Side-chain chemistry of a minibinder against BtuD

The site on BtuD, the ATP-binding protein of a cobalamin importer from Methanosarcinales, mixes hydrophobic patches with charged side chains and exposed loop backbone. A binder has to cover the nonpolar surface while leaving the neighbouring polar groups paired or solvated. All structures and outcomes here are model predictions, untested by experiment.

Target sequence: MLKIRNLKVCYGKREVLRGVNLDVEEGELLGIIGPNGSGKTTLIRAITGVIRPEDGRITSRGEDLSSWDRKTIARHIAVVPQSVSIDFEFTIEEIVLMGRTPHLNGRENPEDYEIVRNSMRETETMHLKDRLITELSGGEIQRVIIARALAQEPEILLLDEPTSHLDIRGQVEVLHLIKKLVKNRITALAVIHDLNLAAAYCDKIALLYNGQIMAHGRPESVLTRENIQEAFKITVTVEKNKTNNTPIILPEVIKN

Starting binder, 64 residues: MRDFGAFSRRIYEKKEKDVEKNYEEFVEFFEKNGIDDPDLDSPESVVDFLFDNPDVFFMILFSR

Predicted structure:
């Protein structure tokens, strides 16, 4: 589905991505983990074409994304950006309909509204249709932004820390939603901060460290004591969840 | 000129209002991220771009 080869991104002379190689399979939920400053948001922006890479290639189904205009990218790839502070008086329906604008040849038509309604049903936000975004909880806002992305009808969904700002219930609910979407029709990359949530929900994990992929594969092969020590500079115990064989990451308590 | 329906016109006009108020912010985002399109040379051209690229619009909003 998506292939990234020798991807290099610089801001001036500062290298942020230093030759990234990564494959994402169709219908896969790939978790991207790594310490702050490893290049995770830069990777998302490079895949969407927001950032022009210094070198390398990104292909989808064999086509180089650099040959696509941005409207074509917007029809194929949708992004759920990190963090929200929205001071606009938009209704939920208005926000989700913004996902249709890359598809319009002028006027919206009945099919656009049906796609919007389906996106709101998939994210369980239909009951919020007429509310203002400013009236919603963080978890509700997150589901709405996912609904807007779904309204683009993407093949690939990119999520930049979709569980940040949420309590544990909200985090679980959003990840469950994402996994359900992937199961049904979508390929997804999600930047996830919590290692245990990444282990529990992702089909594969890629560990980004110092602008490169340090490890990529099943959660148990990536989330090792050694890899976590090297990338995050912490000592952990890694146990096995007997129910599903995914790793459980237990940080060692640090005393003053 | 785009031939808008009522809904798409309202969305376009709300984006237009925000771009007019915050034009330098959008220009800085484009420059910082290598969006160096010579056709993005006016508030109107930026609004048109953001209308077709809602992801970019929200990336900028969420970075405020």
């Amino acid at each position: 589905m998506l292939k990234i080869r020798n991807l290099k991104v610089c801001y001036g002379k500062r290298e942020v991505l230093r030759g990234v190689n990564l494959d994402v399979e169709e219908g896969e939920l790939l978790g991207i983990i790594g310490p702050n400053g490893s290049g995770k948001t830069t990777l998302i922006r490079a895949i969407t074409g927001v950032i022009r890479p210094e070198d390398g290639r990104i292909t989808s189904r064999g086509e180089d994304l650099s040959s696509w205009d941005r409207k074509t990218i917007a029809r194929h790839i949708a992004v759920v950006p990190q963090s929200v502070s929205i001071d606009f008086e938009f209704t939920i329906e208005e926000i989700v309909l913004m996902g249709r604008t890359p598809h319009l040849n002028g006027r919206e038509n009945p099919e656009d509204y049906e796609i919007v309604r389906n996106s709101m049903r998939e994210t369980e936000t239909m009951h919020l249709k007429d509310r203002l975004i400013t009236e919603l909880s963080g978890g509700e806002i997150q589901r709405v932004i996912i609904a807007r992305a779904l309204a683009q009808e993407p093949e690939i969904l990119l999520l930049d820390e979709p569980t940040s700002h949420l309590d544990i219930r909200g985090q679980v609910e959003v990840l469950h939603l994402i996994k359900k979407l992937v199961k049904n029709r979508i390929t997804a990359l999600a930047v996830i901060h919590d290692l245990n949530l990444a282990a529990a929900y992702c089909d594969k994990i890629a560990l980004l460290y110092n602008g490169q992929i340090m490890a990529h594969g099943r959660p148990e092969s990536v989330l090792t004591r050694e890899n976590i020590q090297e990338a995050f500079k912490i000592t952990v115990t890694v146990e096995k969840n007997k129910t599903n064989n995914t790793p459980i990451i237990l940080p060692e308590v640090i005393k003053n | 000129m785009r031939d808008f329906g009522a809904f798409s016109r309202r969305i376009y006009e709300k984006k237009e209002k925000d771009v007019e108020k915050n034009y330098e912010e959008f220009v800085e985002f484009f420059e910082k991220n290598g969006i160096d399109d010579p056709d993005l040379d006016s508030p109107e051209s930026v609004v048109d771009f953001l209308f077709d690229n809602p992801d970019v619009f929200f990336m900028i909003l969420f970075s405020r």

Initially, binder helix 1 lays F7 and I11 against target L97, while binder R10 and K14 pair with target E94. Helix 2 meets target R70, K71 and T101, and helix 3 sets F58 against target I95, M98, I145 and R148. Every replacement is in the binder, and each mutant is made from and compared with the baseline, the best design so far.

1. D3->P + F49->Q + F51->I is flagged for a large predicted loss of affinity. In the baseline, binder D3 holds target R107 through a salt bridge and a backbone hydrogen bond, while binder F49 and F51 rest on target R70 and T101, respectively. Proline lacks both the charge and the backbone NH, but the mutant cannot be placed reliably, so the cause is uncertain.

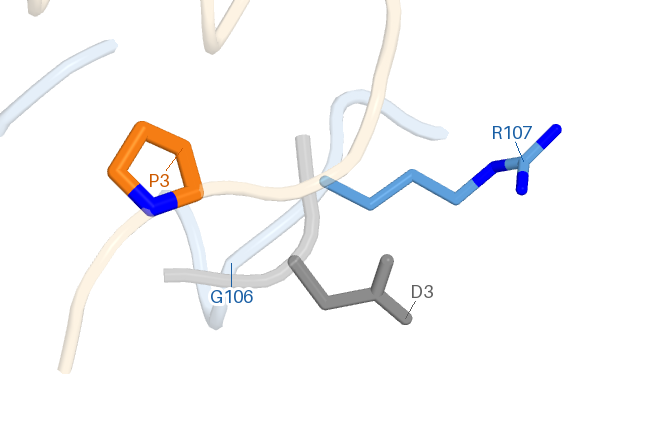
D3->P beside target G106 and R107, with the old side chain gray, the new one orange and target residues blue. These views use one predicted model apiece and draw its polar contacts as dashes; the discussion ignores those that don't recur across predictions.

2. Modelling I11->V + K32->I + D55->W + F62->L suggests poorer binding. Binder W55 lies on target T48, V50 and V79 but gives up the salt bridge to target R148 and the hydrogen bond to target V79. Binder V11 no longer reaches target L97, and binder L62 leaves target P81, I86 and I145. Any of these losses could contribute.

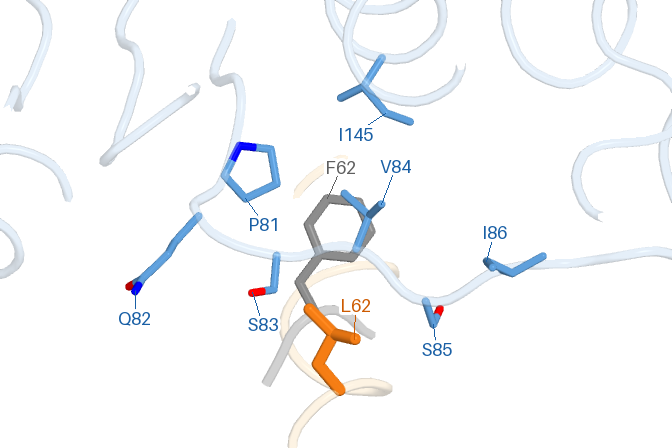
F62->L beside target P81 through I86 and I145.

3. D18->H + F51->Y + D52->T + M59->R is predicted to weaken the interaction greatly. No dependable bound structure emerges. The replacements remove the charge that pairs binder D52 with target K71 and introduce one where binder M59 touches target V50, V79 and P81, a nonpolar patch probably ill suited to arginine.

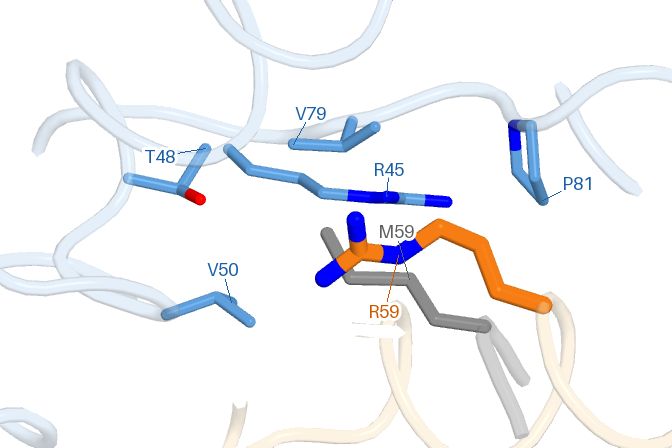
M59->R near target R45, T48, V50, V79 and P81.

4. The S8->T + V47->A + L61->A + F62->A mutant is predicted to bind more tightly than the baseline. Binder T8 keeps serine's hydrogen bonds to target E108, packs against that residue and adds a hydrogen bond to the target G106 backbone. Binder A61 trades packing on target F88 for a backbone hydrogen bond with target S85. Binder A62 retains only target P81, and binder position 47 has no persistent contact either way. The added hydrogen bonds may outweigh the lost packing. All four replacements enter the baseline.

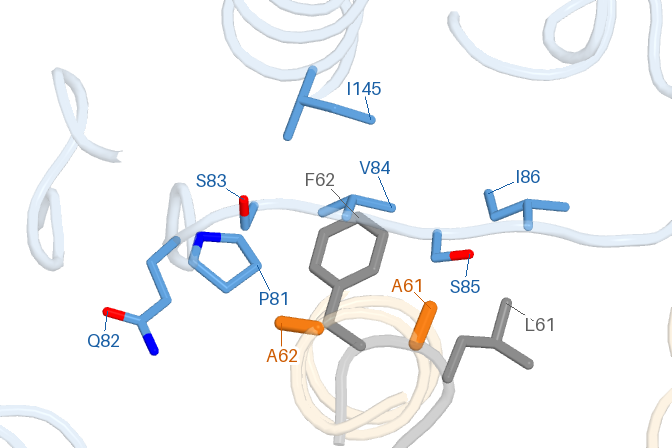
F62->A and L61->A beside target P81 through I86 and I145.

5. The G5->A + N33->S + N53->Y + F58->N mutant is expected to associate far less readily. Its position on the target is unresolved. Baseline F58 sits among target P81, I86, I95, M98, I145 and R148, a largely hydrophobic pocket that a small polar asparagine would probably fill poorly, although the other replacements may also matter.

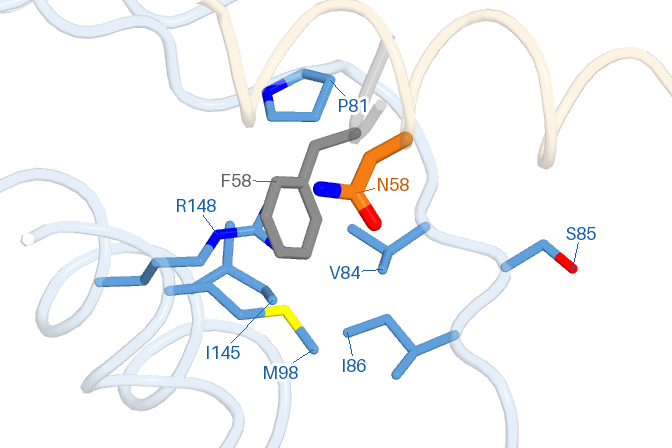
F58->N among target P81, I86, M98, I145 and R148.

6. With K14->R + K21->Q + N33->Q + A62->L applied, predicted binding is sharply reduced. Baseline K14 bonds to the target E89 backbone, lies on target F90 and pairs with target E94. Arginine keeps the charge but may not match that geometry. Without a trustworthy model of the complex, its effect cannot be separated from the others.

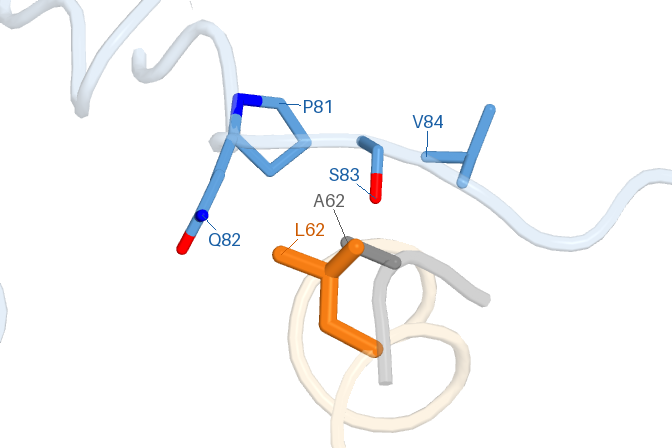
A62->L beside target P81, Q82, S83 and V84.

7. R2->L + F7->H + N33->L + P54->D points to a large computed affinity loss. Binder H7 hydrogen-bonds to target Y113 but loses phenylalanine's packing on target E93, E94, L97 and E108. Binder D54 gains a salt bridge to target R148 and leaves target P102, while binder L33 loses a hydrogen bond to target R45. New salt bridges also appear elsewhere, yet apparently cannot compensate for what is lost.

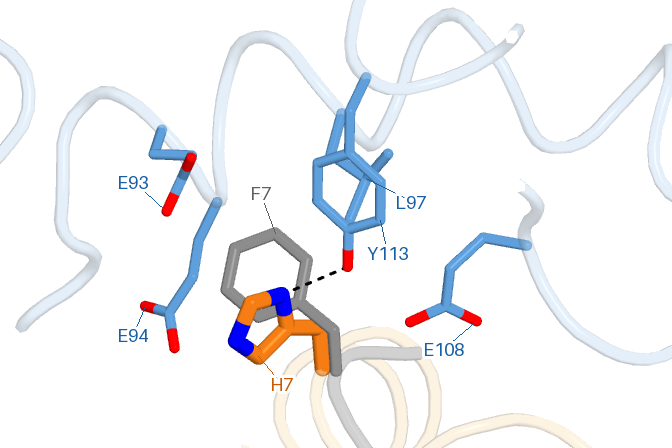
F7->H among target E93, E94, L97, E108 and Y113.

8. Calculations on D3->Q + F7->Q + R10->Y + K21->I suggest much poorer binding. The new contacts cannot be assigned. Binder D3 and R10 lose the charges that pair with target R107 and E94, and binder F7 loses its ring, which together plausibly loosens the N-terminal end of the interface.

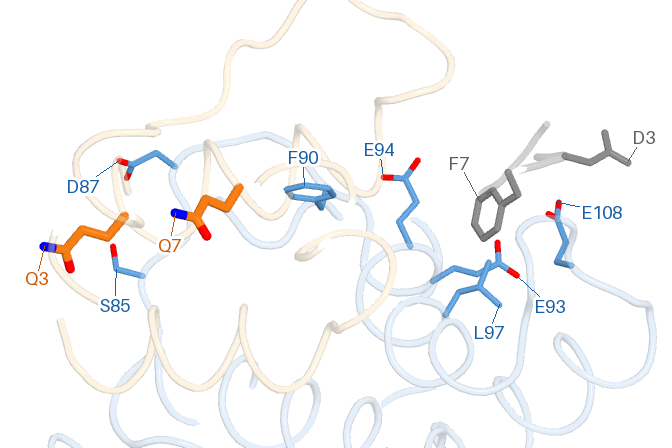
F7->Q and D3->Q, laid onto the baseline pose, with target F90, E93, E94, L97 and E108.

9. I11->K + D18->H + F58->Y greatly weakens the modelled interaction. Baseline I11 touches target E94, L97 and M98, and binder F58 shares that methionine. Burying a charge or a hydroxyl there could be costly, although no reliable bound arrangement is available to support this reading.

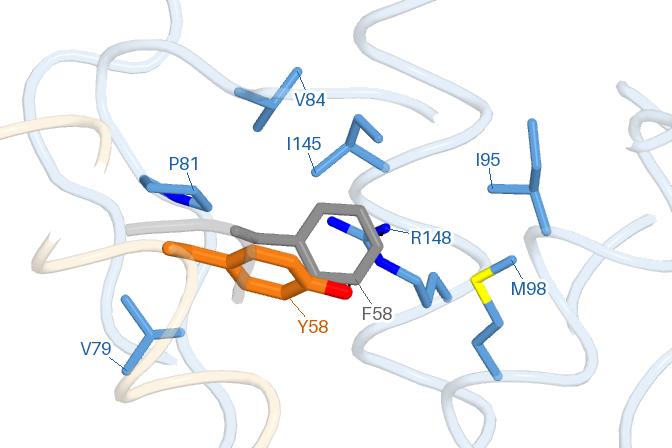
F58->Y among target V79, P81, I95, M98, I145 and R148.

10. The D18->P + N53->D + A61->F mutant is predicted to bind far less tightly. Locally the contacts look favorable: binder D53 pairs with target R70, and binder F61 keeps its backbone bond while reaching target I86. Elsewhere, binder F7 and F49 lose packing on target E108 and R70. These changes hardly explain so large a drop; proline may strain binder helix 1.

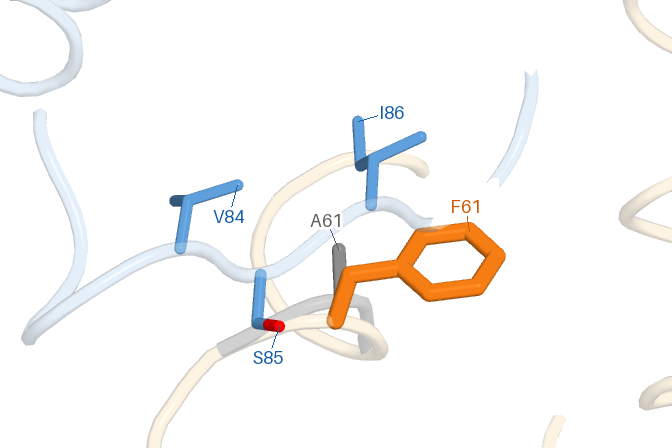
A61->F beside target V84, S85 and I86.

11. The D55->N + F57->Y + A61->L + A62->F mutant is expected to associate about as readily as the baseline. Binder N55 loses the salt bridge to target R148 but keeps hydrogen bonds to target V79 and Q152 and adds one to the target I77 backbone. Binder L61 and F62 regain packing, while the backbone bond to target S85 disappears and binder Y57 leaves target F90. Gains and losses seem to cancel, and the baseline stays.

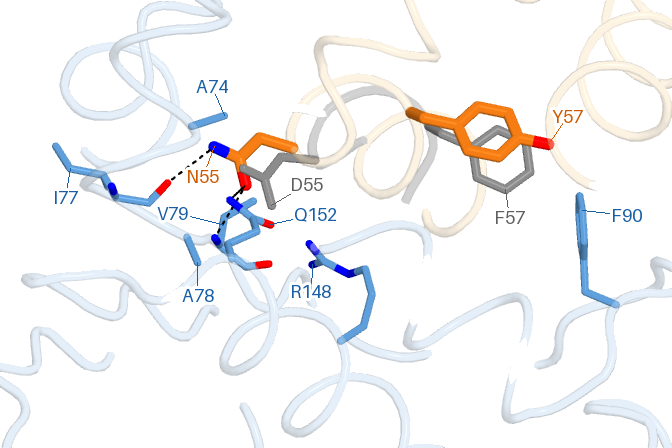
D55->N and F57->Y with target I77, V79, F90, R148 and Q152.

12. With K14->L + D37->M + D55->P + A61->R, computed binding falls steeply. Baseline K14, D37 and D55 form salt bridges with target E94, R70 and R148, respectively, and none of their replacements can do so. Proline also lacks aspartate's hydrogen-bonding side chain. These are plausible causes only, since the mutant's placement is uncertain.

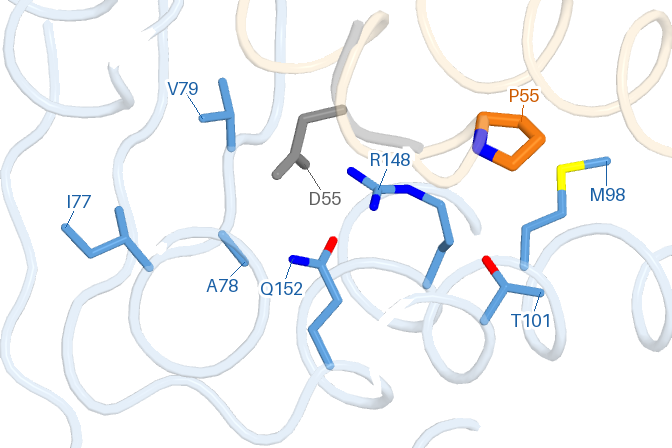
D55->P, laid onto the baseline pose, near target I77, V79, R148 and Q152.

13. K32->V + D52->E + M59->L is flagged for a predicted affinity loss. Binder V32 removes a like-charge approach to target R45 but also loses packing on target Y11. Binder E52 still pairs with target K71 without packing against it. Binder L59 only grazes the target V50 and V79 surface that methionine covers, so looser packing is a reasonable explanation.

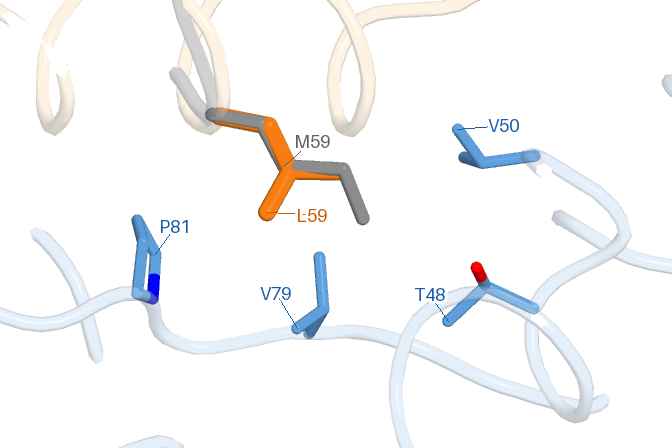
M59->L near target T48, V50, V79 and P81.

14. Modelling G5->W + M59->G + A62->T suggests far poorer binding. No convincing complex results. Glycine removes the binder side chain that covers target T48, V50 and V79 and may destabilize binder helix 3, while binder W5 could crowd the target loop from G106 to E108.

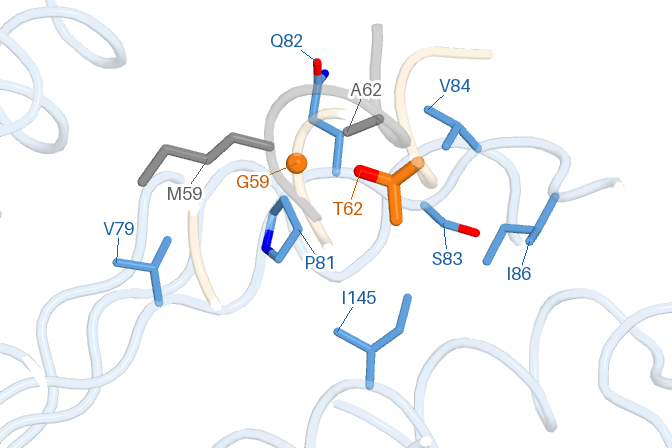
A62->T and M59->G with target V79, P81, V84, I86 and I145.

15. G5->Y + F58->M + A61->H + A62->M is predicted to weaken the interaction severely. The binder loses the ring that sits against target M98, I145 and R148, and gains bulk where its alanines approach target S85 and P81. Either could impair the fit, but the bound geometry remains undetermined.

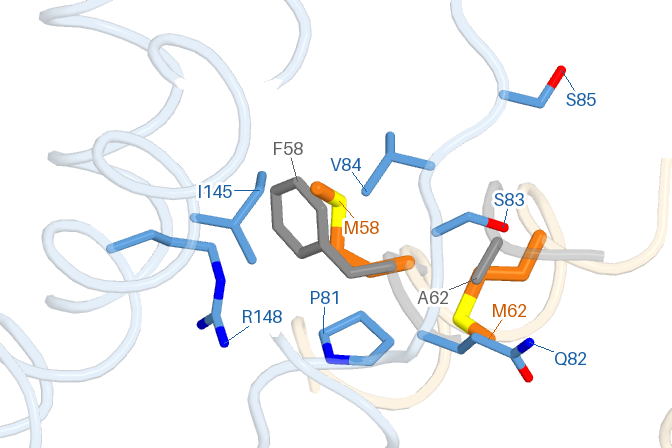
F58->M and A62->M with target P81 through S85, I145 and R148.

16. The G5->K + K17->Y + P54->L mutant is computed to bind much less tightly. Its contacts are too uncertain to read. Baseline P54 starts helix 3 against target M98 and P102, and leucine may alter that junction. Losing binder G5 could also restrict the N-terminal loop.

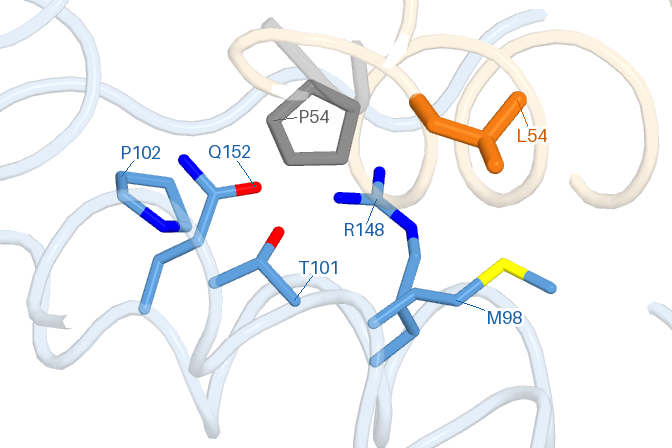
P54->L, laid onto the baseline pose, near target M98, T101, P102, R148 and Q152.

17. The N22->H + K32->E + V56->I mutant is expected to associate more readily than the baseline. Binder E32 keeps the packing on target Y11 and turns a like-charge approach to target R45 into a salt bridge. Binder H22 hydrogen-bonds to target D87, and binder I56 settles on target V50, which valine scarcely reaches. Each change looks complementary, though none is isolated. All three enter the baseline.

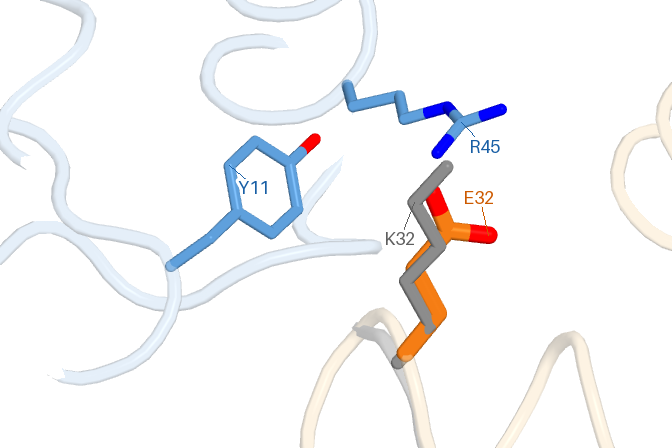
K32->E beside target Y11 and R45.

18. With F4->R + N33->F + F51->G applied, predicted binding is reduced. Binder F33 reaches target I51 but forfeits the hydrogen bond to target R45. Binder G51 keeps its backbone bond while losing packing on target T101, L104 and G106. Binder positions 3, 4 and 8 also lose hydrogen bonds to target G106 through E108, suggesting that one or both of the removed rings support this region.

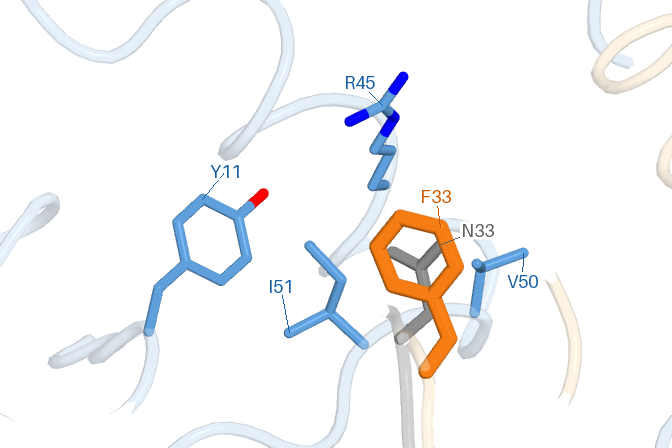
N33->F near target Y11, R45, V50 and I51.

The best design is mutant 17, which carries S8->T + N22->H + K32->E + V47->A + V56->I + L61->A + F62->A. Its interface is confidently modelled, and it is predicted to bind far better than the starting binder.

Final sequence: MRDFGAFTRRIYEKKEKDVEKHYEEFVEFFEENGIDDPDLDSPESVADFLFDNPDIFFMIAASR

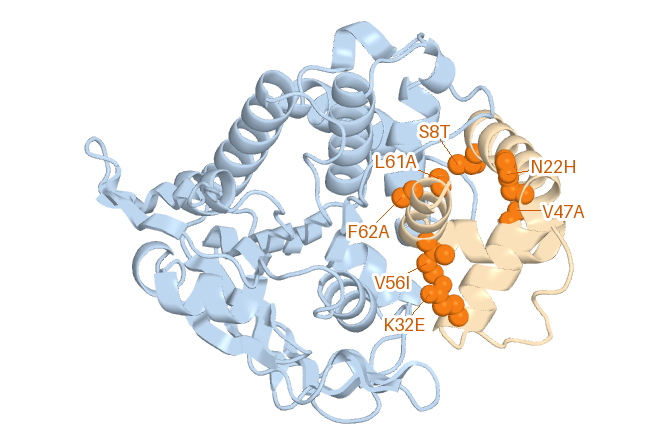
The whole final complex, with the target pale blue, the binder pale orange and side chains that differ from the start as orange spheres.

The predictions favor a hydrophobic centre bordered by matched polar groups, although grouped replacements make each positional preference an inference. The centre uses phenylalanine at binder 58 against target I95, M98 and I145, binder F7 and I11 over target L97, and binder F51 on target T101. Binder I56 and M59 supply nonpolar side chains long enough to cover target V50.

Around this centre, the predictions favor acidic binder residues at 3, 32 and 52 facing target R107, R45 and K71, and basic ones at 10 and 14 facing target E94. Binder T8, H22 and N33 provide hydrogen bonds. Binder position 55 suits a small polar side chain that bonds to target V79 and Q152, with asparagine apparently tolerated in place of aspartate. Alanines serve at binder 61 and 62, though leucine and phenylalanine there fare comparably in one combination.

The disfavored combinations put charged or polar groups into the hydrophobic centre, strip out its large side chains, remove several salt bridges together, introduce proline into the helices or replace binder G5 or P54. In these models, extra salt bridges do not by themselves make up for lost packing.